The target is a bacterial polymerase beta nucleotidyltransferase domain-containing protein.

Target sequence: MIDLSFDHLEIVKDILRRCAPHCEVRAFGSRVAGKAKPYSDLDLVLVSTEKLSFKQVSLLRTAFEESKLPFRVDVLDWQTLSPTFRQIVLQKYEVLQGKDKFAETVEVR

Starting nanobody, numbered sequentially along the chain: QVQLQESGGGLVQPGGSLRLSCAASGSISRIKALGWYRQPPGKQREWVATIYGEVLELYADSVKGRFAISRDNAKNTVYLQMNDLKPEDTAVYYCNANDGTRESWGQGTQVTVSS

Predicted structure:
């Protein structure tokens, strides 16, 4: 579903588990719609009942910047998105990390 | 923040076509979400189409297969090709640029579909 190599997906999942273990995380944009290029951004939105702290968002962004991924990862907070941008995300997204599912699983199968 | 100006609206018969243009005051190459909205007479503004990044096109169900959105970064312009127009497509059409939290709107262009 998500246009990422196995190795890149594992890097992404590891960072999400370490830095935002209790957030639902949705991927959207070109890597979900099937038109991504190798250099296309990975667009992520973190979904929580409350606005994420600056520290949490900064931790995620820094982890992605320091990773071996050969593309940018754009990290957004659902609570800060404009209503029109939320509708864009809702058109087509994939759940990379579920709130409850992340607590249960660490393995790719 | 860019300034946006729509053009290309007008009066057209049912089944006809129009192409709307949205000219930006500056570069649109880094703007991830560019879109079209419309406000029918007496109704609230509703979403029509979005181009996200360079290639991802999203459409409202009511216009799928009839409308096509595109962007030309060299001309700083977003287009909406509207085919097989119906009276229900009558509205003021607005261009929108959105980076997630901040957005810009154009002034609107009138499209009227009538016999």
């Amino acid at each position: 579903m998500i246009d990422l190599s196995f190795d890149h997906l594992e890097i992404v999942k590891d960072i999400l588990r370490r830095c935002a273990p209790h957030c639902e995380v949705r991927a959207f944009g070109s890597r979900v719609a099937g038109k991504a290029k190798p250099y296309s951004d990975l667009d992520l939105v973190l979904v929580s009942t409350e606005k994420l702290s600056f520290k949490q968002v900064s931790l995620l962004r820094t982890a992605f910047e320091e990773s071996k991924l050969p593309f940018r990862v754009d990290v957004l907070d659902w609570q800060t998105l404009s209503p029109t941008f939320r509708q864009i995300v809702l058109q087509k997204y994939e759940v990379l990390q579920g709130k409850d599912k992340f607590a249960e699983t660490v393995e790719v199968r | 923040q860019v300034q946006l100006q729509e053009s290309g609206g007008g009066l057209v018969q049912p089944g006809g076509s129009l192409r709307l243009s949205c000219a930006a005051s500056g570069s649109i190459s880094r703007i991830k979400a560019l879109g079209w909205y419309r406000q029918p007479p007496g109704k609230q503004r509703e979403w029509v189409a979005t181009i996200y990044g360079e290639v991802l096109e999203l459409y409202a169900d009511s216009v799928k297969g009839r409308f096509a959105i595109s962007r030309d970064n060299a001309k700083n312009t977003v287009y909406l090709q509207m085919n097989d127009l119906k009276p229900e497509d009558t509205a003021v059409y607005y261009c929108n640029a959105n980076d997630g939290t901040r957005e810009s709107w154009g002034q609107g262009t009138q499209v009227t579909v009538s016999s």

All structures and outcomes here are computed, and none has been measured.

## Design 1: positions 56 and 100

Q: After changing the binder's leucine 56 to histidine and glycine 100 to asparagine, how well does it bind?

A: It is predicted to bind far less well, with no reliable pose. In the parent sequence, Leu56 rests on the target's Gly29 and Ala33, while Gly100 hydrogen-bonds to the target's Ser82. Either replacement could disturb these close fits.

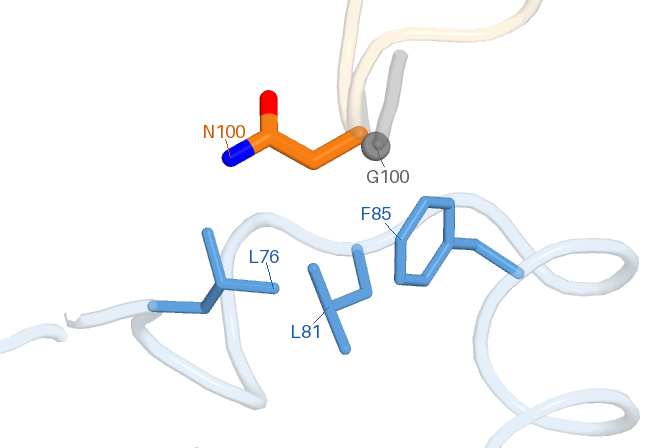
Glycine 100 to asparagine near Leu76, Leu81 and Phe85, with old side chains gray, new ones orange and target residues blue. These views use one predicted model apiece and draw its polar contacts as dashes; a bond that most other predictions lack is treated as absent in the text.

## Design 2: position 32

Q: Does lysine 32 to tyrosine make a better or a worse binder?

A: A much worse one, by prediction. Lys32, in CDR1, forms salt bridges with the target's Asp41, Asp43 and Asp74. Neutral tyrosine cannot balance that acidic cluster, which may explain why no convincing pose emerges.

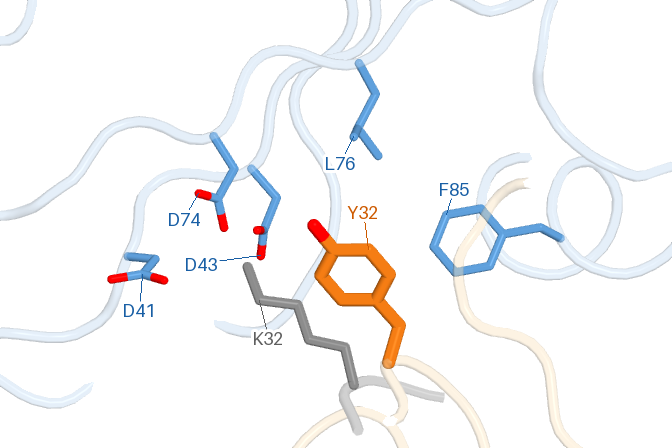
Lysine 32 to tyrosine beside the target's Asp41, Asp43 and Asp74.

## Design 3: positions 32 and 50

Q: Is the effect of lysine 32 to tyrosine with threonine 50 to glycine positive, negative or null?

A: Strongly negative for predicted affinity, and the pose is again uncertain. Glycine removes the side chain that touches the target's Ile88, and does not rescue Tyr32.

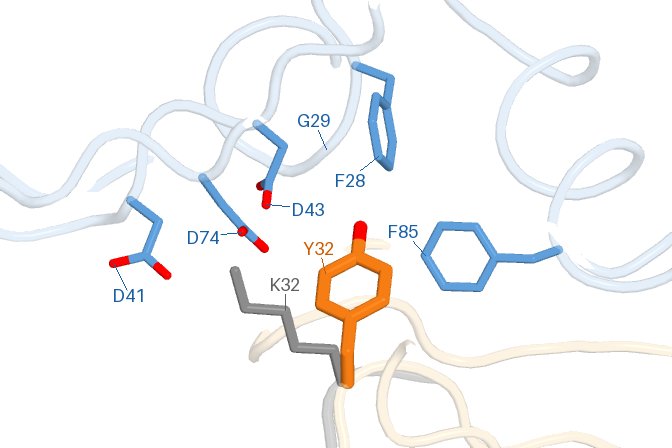
Lysine 32 to tyrosine, overlaid on the earlier pose near the target's Asp41, Asp43 and Asp74.

## Design 4: position 58

Q: Is binding enhanced by leucine 58 to asparagine?

A: No, predicted binding is essentially unaltered. Both side chains lie against the target's Gln91, so this CDR2 position seems to tolerate a neutral polar group.

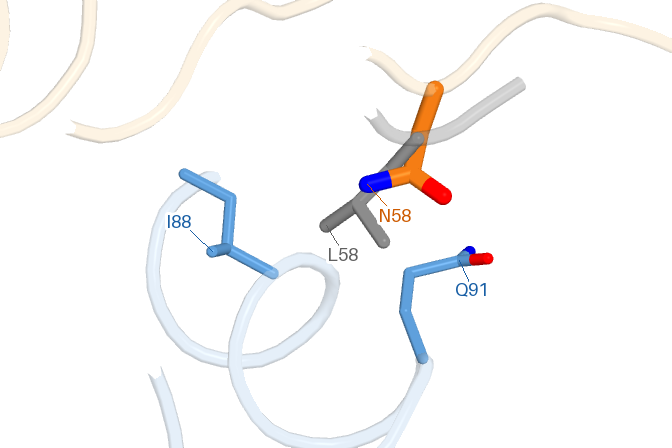
Leucine 58 to asparagine beside the target's Ile88 and Gln91.

## Design 5: positions 55 and 58

Q: Would valine 55 to isoleucine with leucine 58 to valine bind more weakly or more strongly than the parent sequence?

A: More weakly, the model suggests. The two positions keep their respective target partners, Lys35 and Gln91, but the binder's Asn98 loses its hydrogen bond to the target's Thr84. The local contacts do not explain that distant loss.

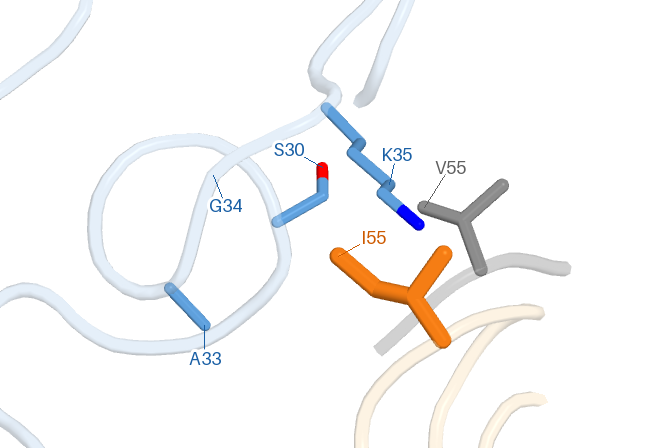
Valine 55 to isoleucine near the target's Ala33, Gly34 and Lys35.

## Design 6: positions 58 and 100

Q: Does leucine 58 to tyrosine with glycine 100 to alanine improve binding?

A: Yes, it is a predicted improvement. Tyr58 still meets the target's Gln91. Ala100, in CDR3, gives up one hydrogen bond to the target's Ser82 but keeps the backbone-to-backbone one, and adds packing against its Leu76 and Phe85. A methyl group plausibly suits that hydrophobic spot, though either replacement could be responsible. Both enter the parent sequence.

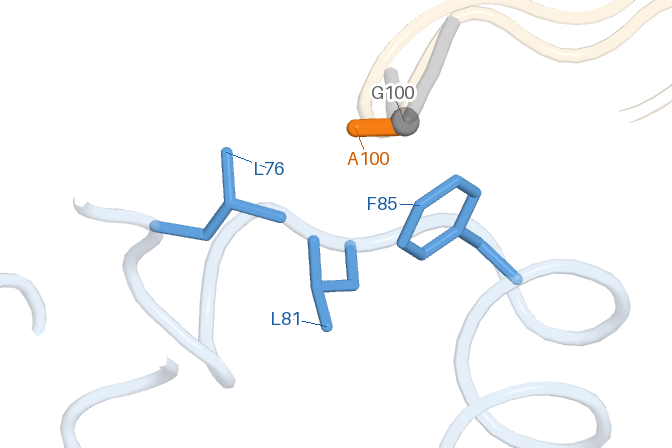
Glycine 100 to alanine beside the target's Leu76, Leu81 and Phe85.

## Design 7: positions 50 and 98

Q: After threonine 50 to tyrosine and asparagine 98 to arginine, how well does the nanobody bind?

A: Far less well, in the prediction. Tyr50 adds the target's Thr84 to its Ile88 contact. Asn98 hydrogen-bonds to the target's Ser82 and Thr84 and touches Phe85, whereas Arg98 bonds to the Thr80 backbone instead. The pose shifts, perhaps to fit the larger side chains, bringing the binder's Arg30 near the like-charged target Arg72.

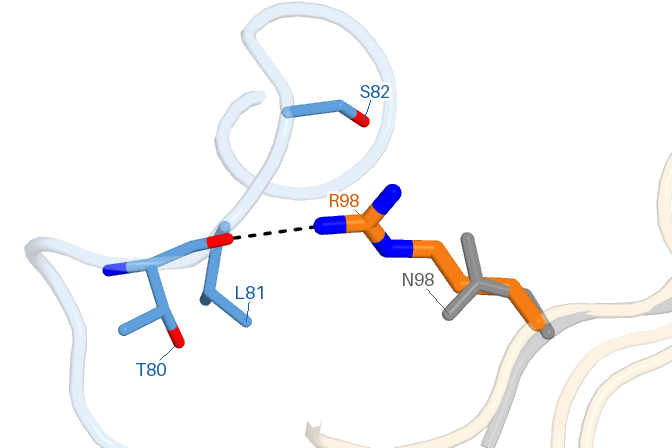
Asparagine 98 to arginine near the target's Thr80, Leu81 and Ser82, with the old binder overlaid on the new pose.

## Design 8: position 100

Q: Does alanine 100 to isoleucine make a better or a worse binder?

A: A far worse one is predicted, with no dependable pose. The space by the target's Leu76 and Phe85 probably fits a methyl group but not a branched side chain, however hydrophobic.

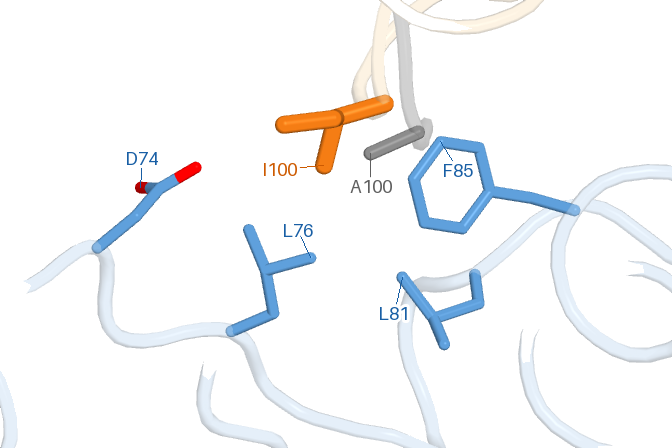
Alanine 100 to isoleucine, overlaid on the earlier pose near the target's Leu76, Leu81 and Phe85.

## Design 9: positions 100 and 101

Q: How does alanine 100 to tryptophan with threonine 101 to phenylalanine affect affinity?

A: The computed effect is strongly negative. Trp100 still touches the target's Leu76 but loses Phe85 and the Ser82 backbone bond. Position 101 leaves the target's Thr80 for Arg61, and the pose moves. Crowding at position 100 is again a plausible cause.

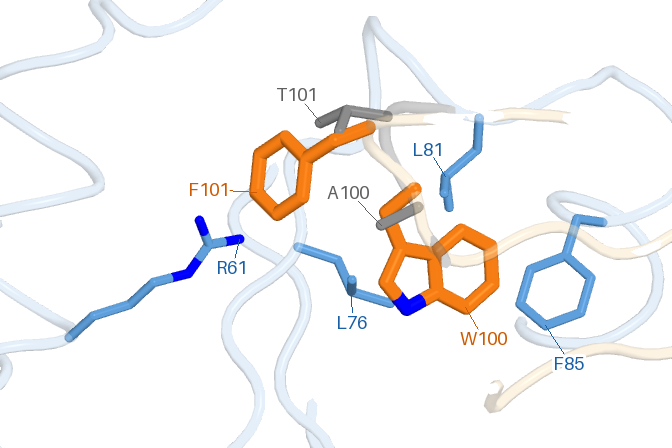
Alanine 100 to tryptophan and threonine 101 to phenylalanine near the target's Arg61, Leu76 and Phe85, with the old binder overlaid on the new pose.

## Design 10: positions 52 and 58

Q: Is binding enhanced by tyrosine 52 to leucine with tyrosine 58 to lysine?

A: No, modelled binding is diminished. Leu52 keeps the target's Phe28, Phe85 and Ile88, but loses Gly29 and, lacking a hydroxyl, the hydrogen bond to Asp43. Lys58 trades packing on the target's Gln91 for a hydrogen bond. Either change could contribute.

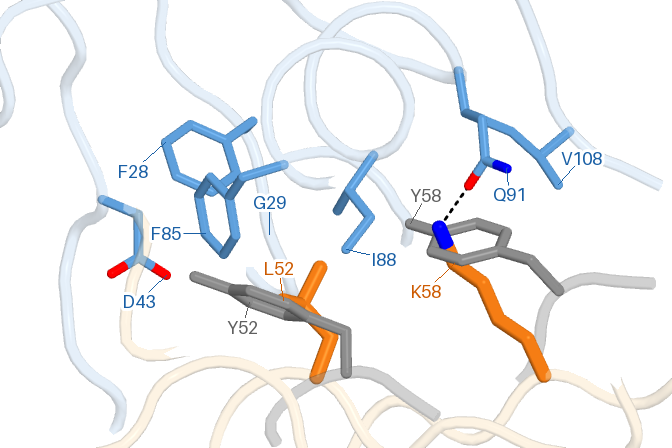
Tyrosine 52 to leucine and tyrosine 58 to lysine near the target's Phe28, Asp43, Phe85 and Gln91.

## Design 11: position 58

Q: Would tyrosine 58 to glutamate bind more weakly or more strongly than the parent sequence?

A: Much more weakly, by prediction. Glu58 only grazes the target's Gln91, and the binder's Tyr52 loses contact with the target's Ile88. Since asparagine is tolerated here, charge or lost packing is a likelier problem than polarity.

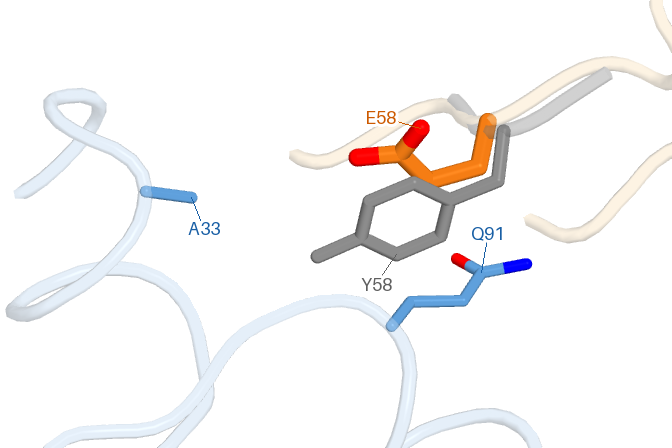
Tyrosine 58 to glutamate near the target's Ala33 and Gln91.

## Design 12: positions 56 and 103

Q: Does leucine 56 to histidine with glutamate 103 to tyrosine improve binding?

A: No, it is a large predicted regression, without a trustworthy pose. The replacements remove the leucine on the target's Gly29 and Ala33 and the carboxylate bonded to its Thr84. Both His56 designs fare badly, but neither tests it alone.

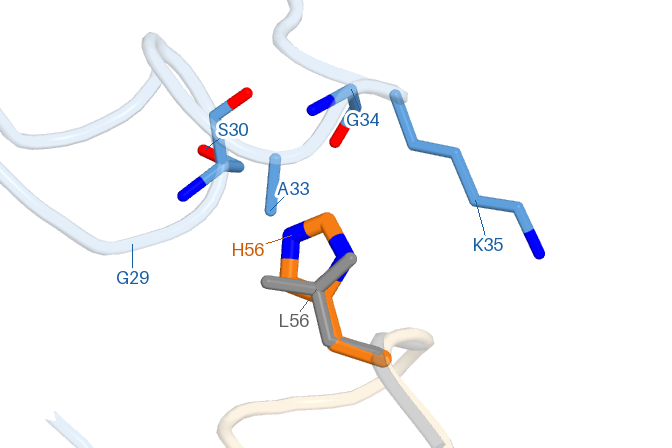
Leucine 56 to histidine, overlaid on the earlier pose near the target's Gly29, Ser30 and Ala33.

## Design 13: positions 96 and 98

Q: After asparagine 96 to serine and asparagine 98 to valine, how well does the nanobody bind?

A: It is expected to bind far less well. Position 96 loses a marginal contact with the target's Thr84. Val98 packs against the target's Thr84 and Phe85, but its side chain cannot hydrogen-bond to Ser82 or Thr84. That loss may be the larger one, and new bonds from the binder's Glu103 apparently do not compensate.

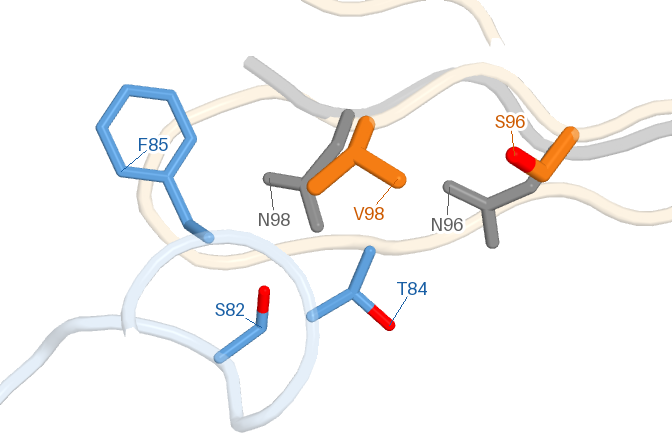
Asparagine 96 to serine and asparagine 98 to valine near the target's Ser82, Thr84 and Phe85.

## Design 14: position 103

Q: Does glutamate 103 to aspartate make a better or a worse binder?

A: A better one, by prediction. Asp103 keeps the hydrogen bond to the target's Thr84 and now packs against it too. The shorter side chain may hold its carboxylate more snugly at the start of this helix. It joins the parent sequence.

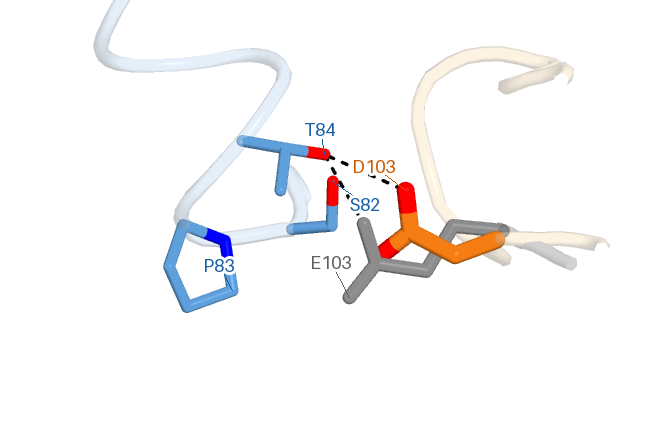
Glutamate 103 to aspartate beside the target's Ser82, Pro83 and Thr84.

## Design 15: position 53

Q: Is the effect of glycine 53 to arginine positive, negative or null?

A: Roughly null for predicted affinity. Gly53 has no lasting target contact, while Arg53 forms salt bridges with the target's Asp41, Asp43 and Asp74. However, the binder's Lys32 loses its bridges to the first two, so the exchange may simply cancel out. The parent sequence stays unchanged.

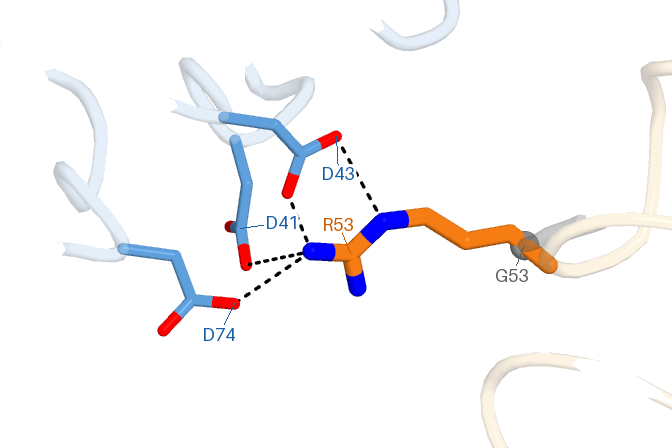
Glycine 53 to arginine beside the target's Asp41, Asp43 and Asp74.

## Design 16: positions 34 and 53

Q: Is binding enhanced by leucine 34 to methionine with glycine 53 to arginine?

A: Yes, predicted binding is enhanced. Arg53 again takes over the acidic cluster. The binder's Lys32 now packs on the target's Phe85 and no longer sits near its Arg72, while the binder's Asp103 gains a hydrogen bond to the target's Ser82. Comparison with design 15 points to Met34, at least alongside Arg53. Neither leucine nor methionine steadily touches the target here, so the effect is presumably indirect. Both replacements carry forward.

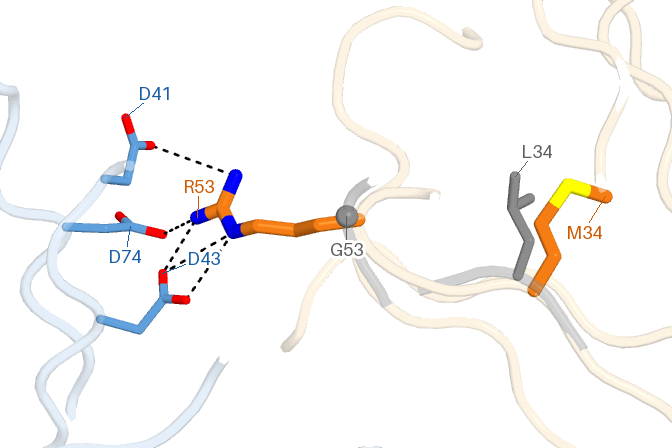
Glycine 53 to arginine and leucine 34 to methionine, with the target's Asp41, Asp43 and Asp74.

## Design 17: positions 56 and 58

Q: Would leucine 56 to isoleucine with tyrosine 58 to leucine bind more weakly or more strongly than the parent sequence?

A: More weakly, the model suggests. Ile56 keeps the target's Gly29 and Ser30 but loses Ala33, while Leu58 still meets Gln91. The altered branching or the missing ring could be responsible.

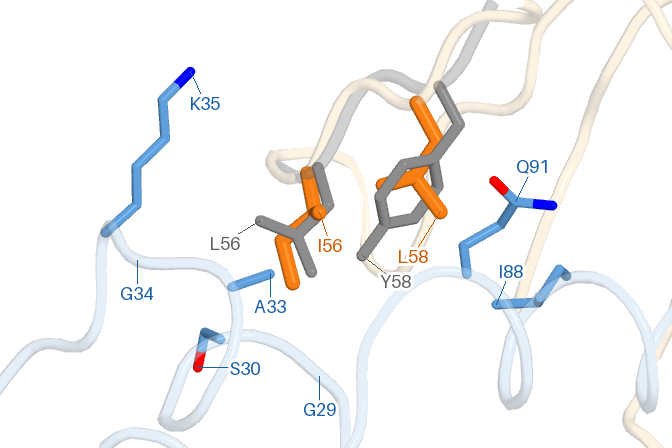
Leucine 56 to isoleucine and tyrosine 58 to leucine near the target's Gly29, Ser30, Ala33 and Gln91.

## What the predictions favor

Design 16 is the best overall, with a confidently modelled interface and far better predicted binding than the start. It carries Met34, Arg53, Tyr58, Ala100 and Asp103.

Final sequence: QVQLQESGGGLVQPGGSLRLSCAASGSISRIKAMGWYRQPPGKQREWVATIYREVLEYYADSVKGRFAISRDNAKNTVYLQMNDLKPEDTAVYYCNANDATRDSWGQGTQVTVSS

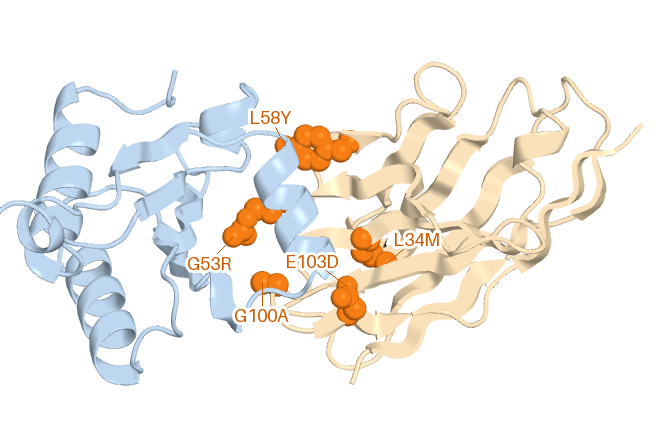
The final complex, with the target pale blue, the binder pale orange and the changed side chains as orange spheres.

The predictions favor positive charge facing the target's Asp41, Asp43 and Asp74, supplied by binder Arg53 and Lys32, with Met34 helping indirectly. In CDR2, they favor Tyr52 against the target's Phe28, Phe85 and Ile88 with its hydroxyl on Asp43, Leu56 over Gly29 and Ala33, and a neutral residue such as Tyr58 against Gln91. In CDR3, they favor short hydrogen-bonding side chains, Asn98 and Asp103, at the target's Ser82 and Thr84, and a small Ala100 against its Leu76 and Phe85.

The clearest things to avoid are tyrosine in place of the binder's Lys32, glutamate at 58 and bulk at 100. Replacing Tyr52, Leu56 or Asn98 also looks unfavorable, though that evidence comes only from paired replacements.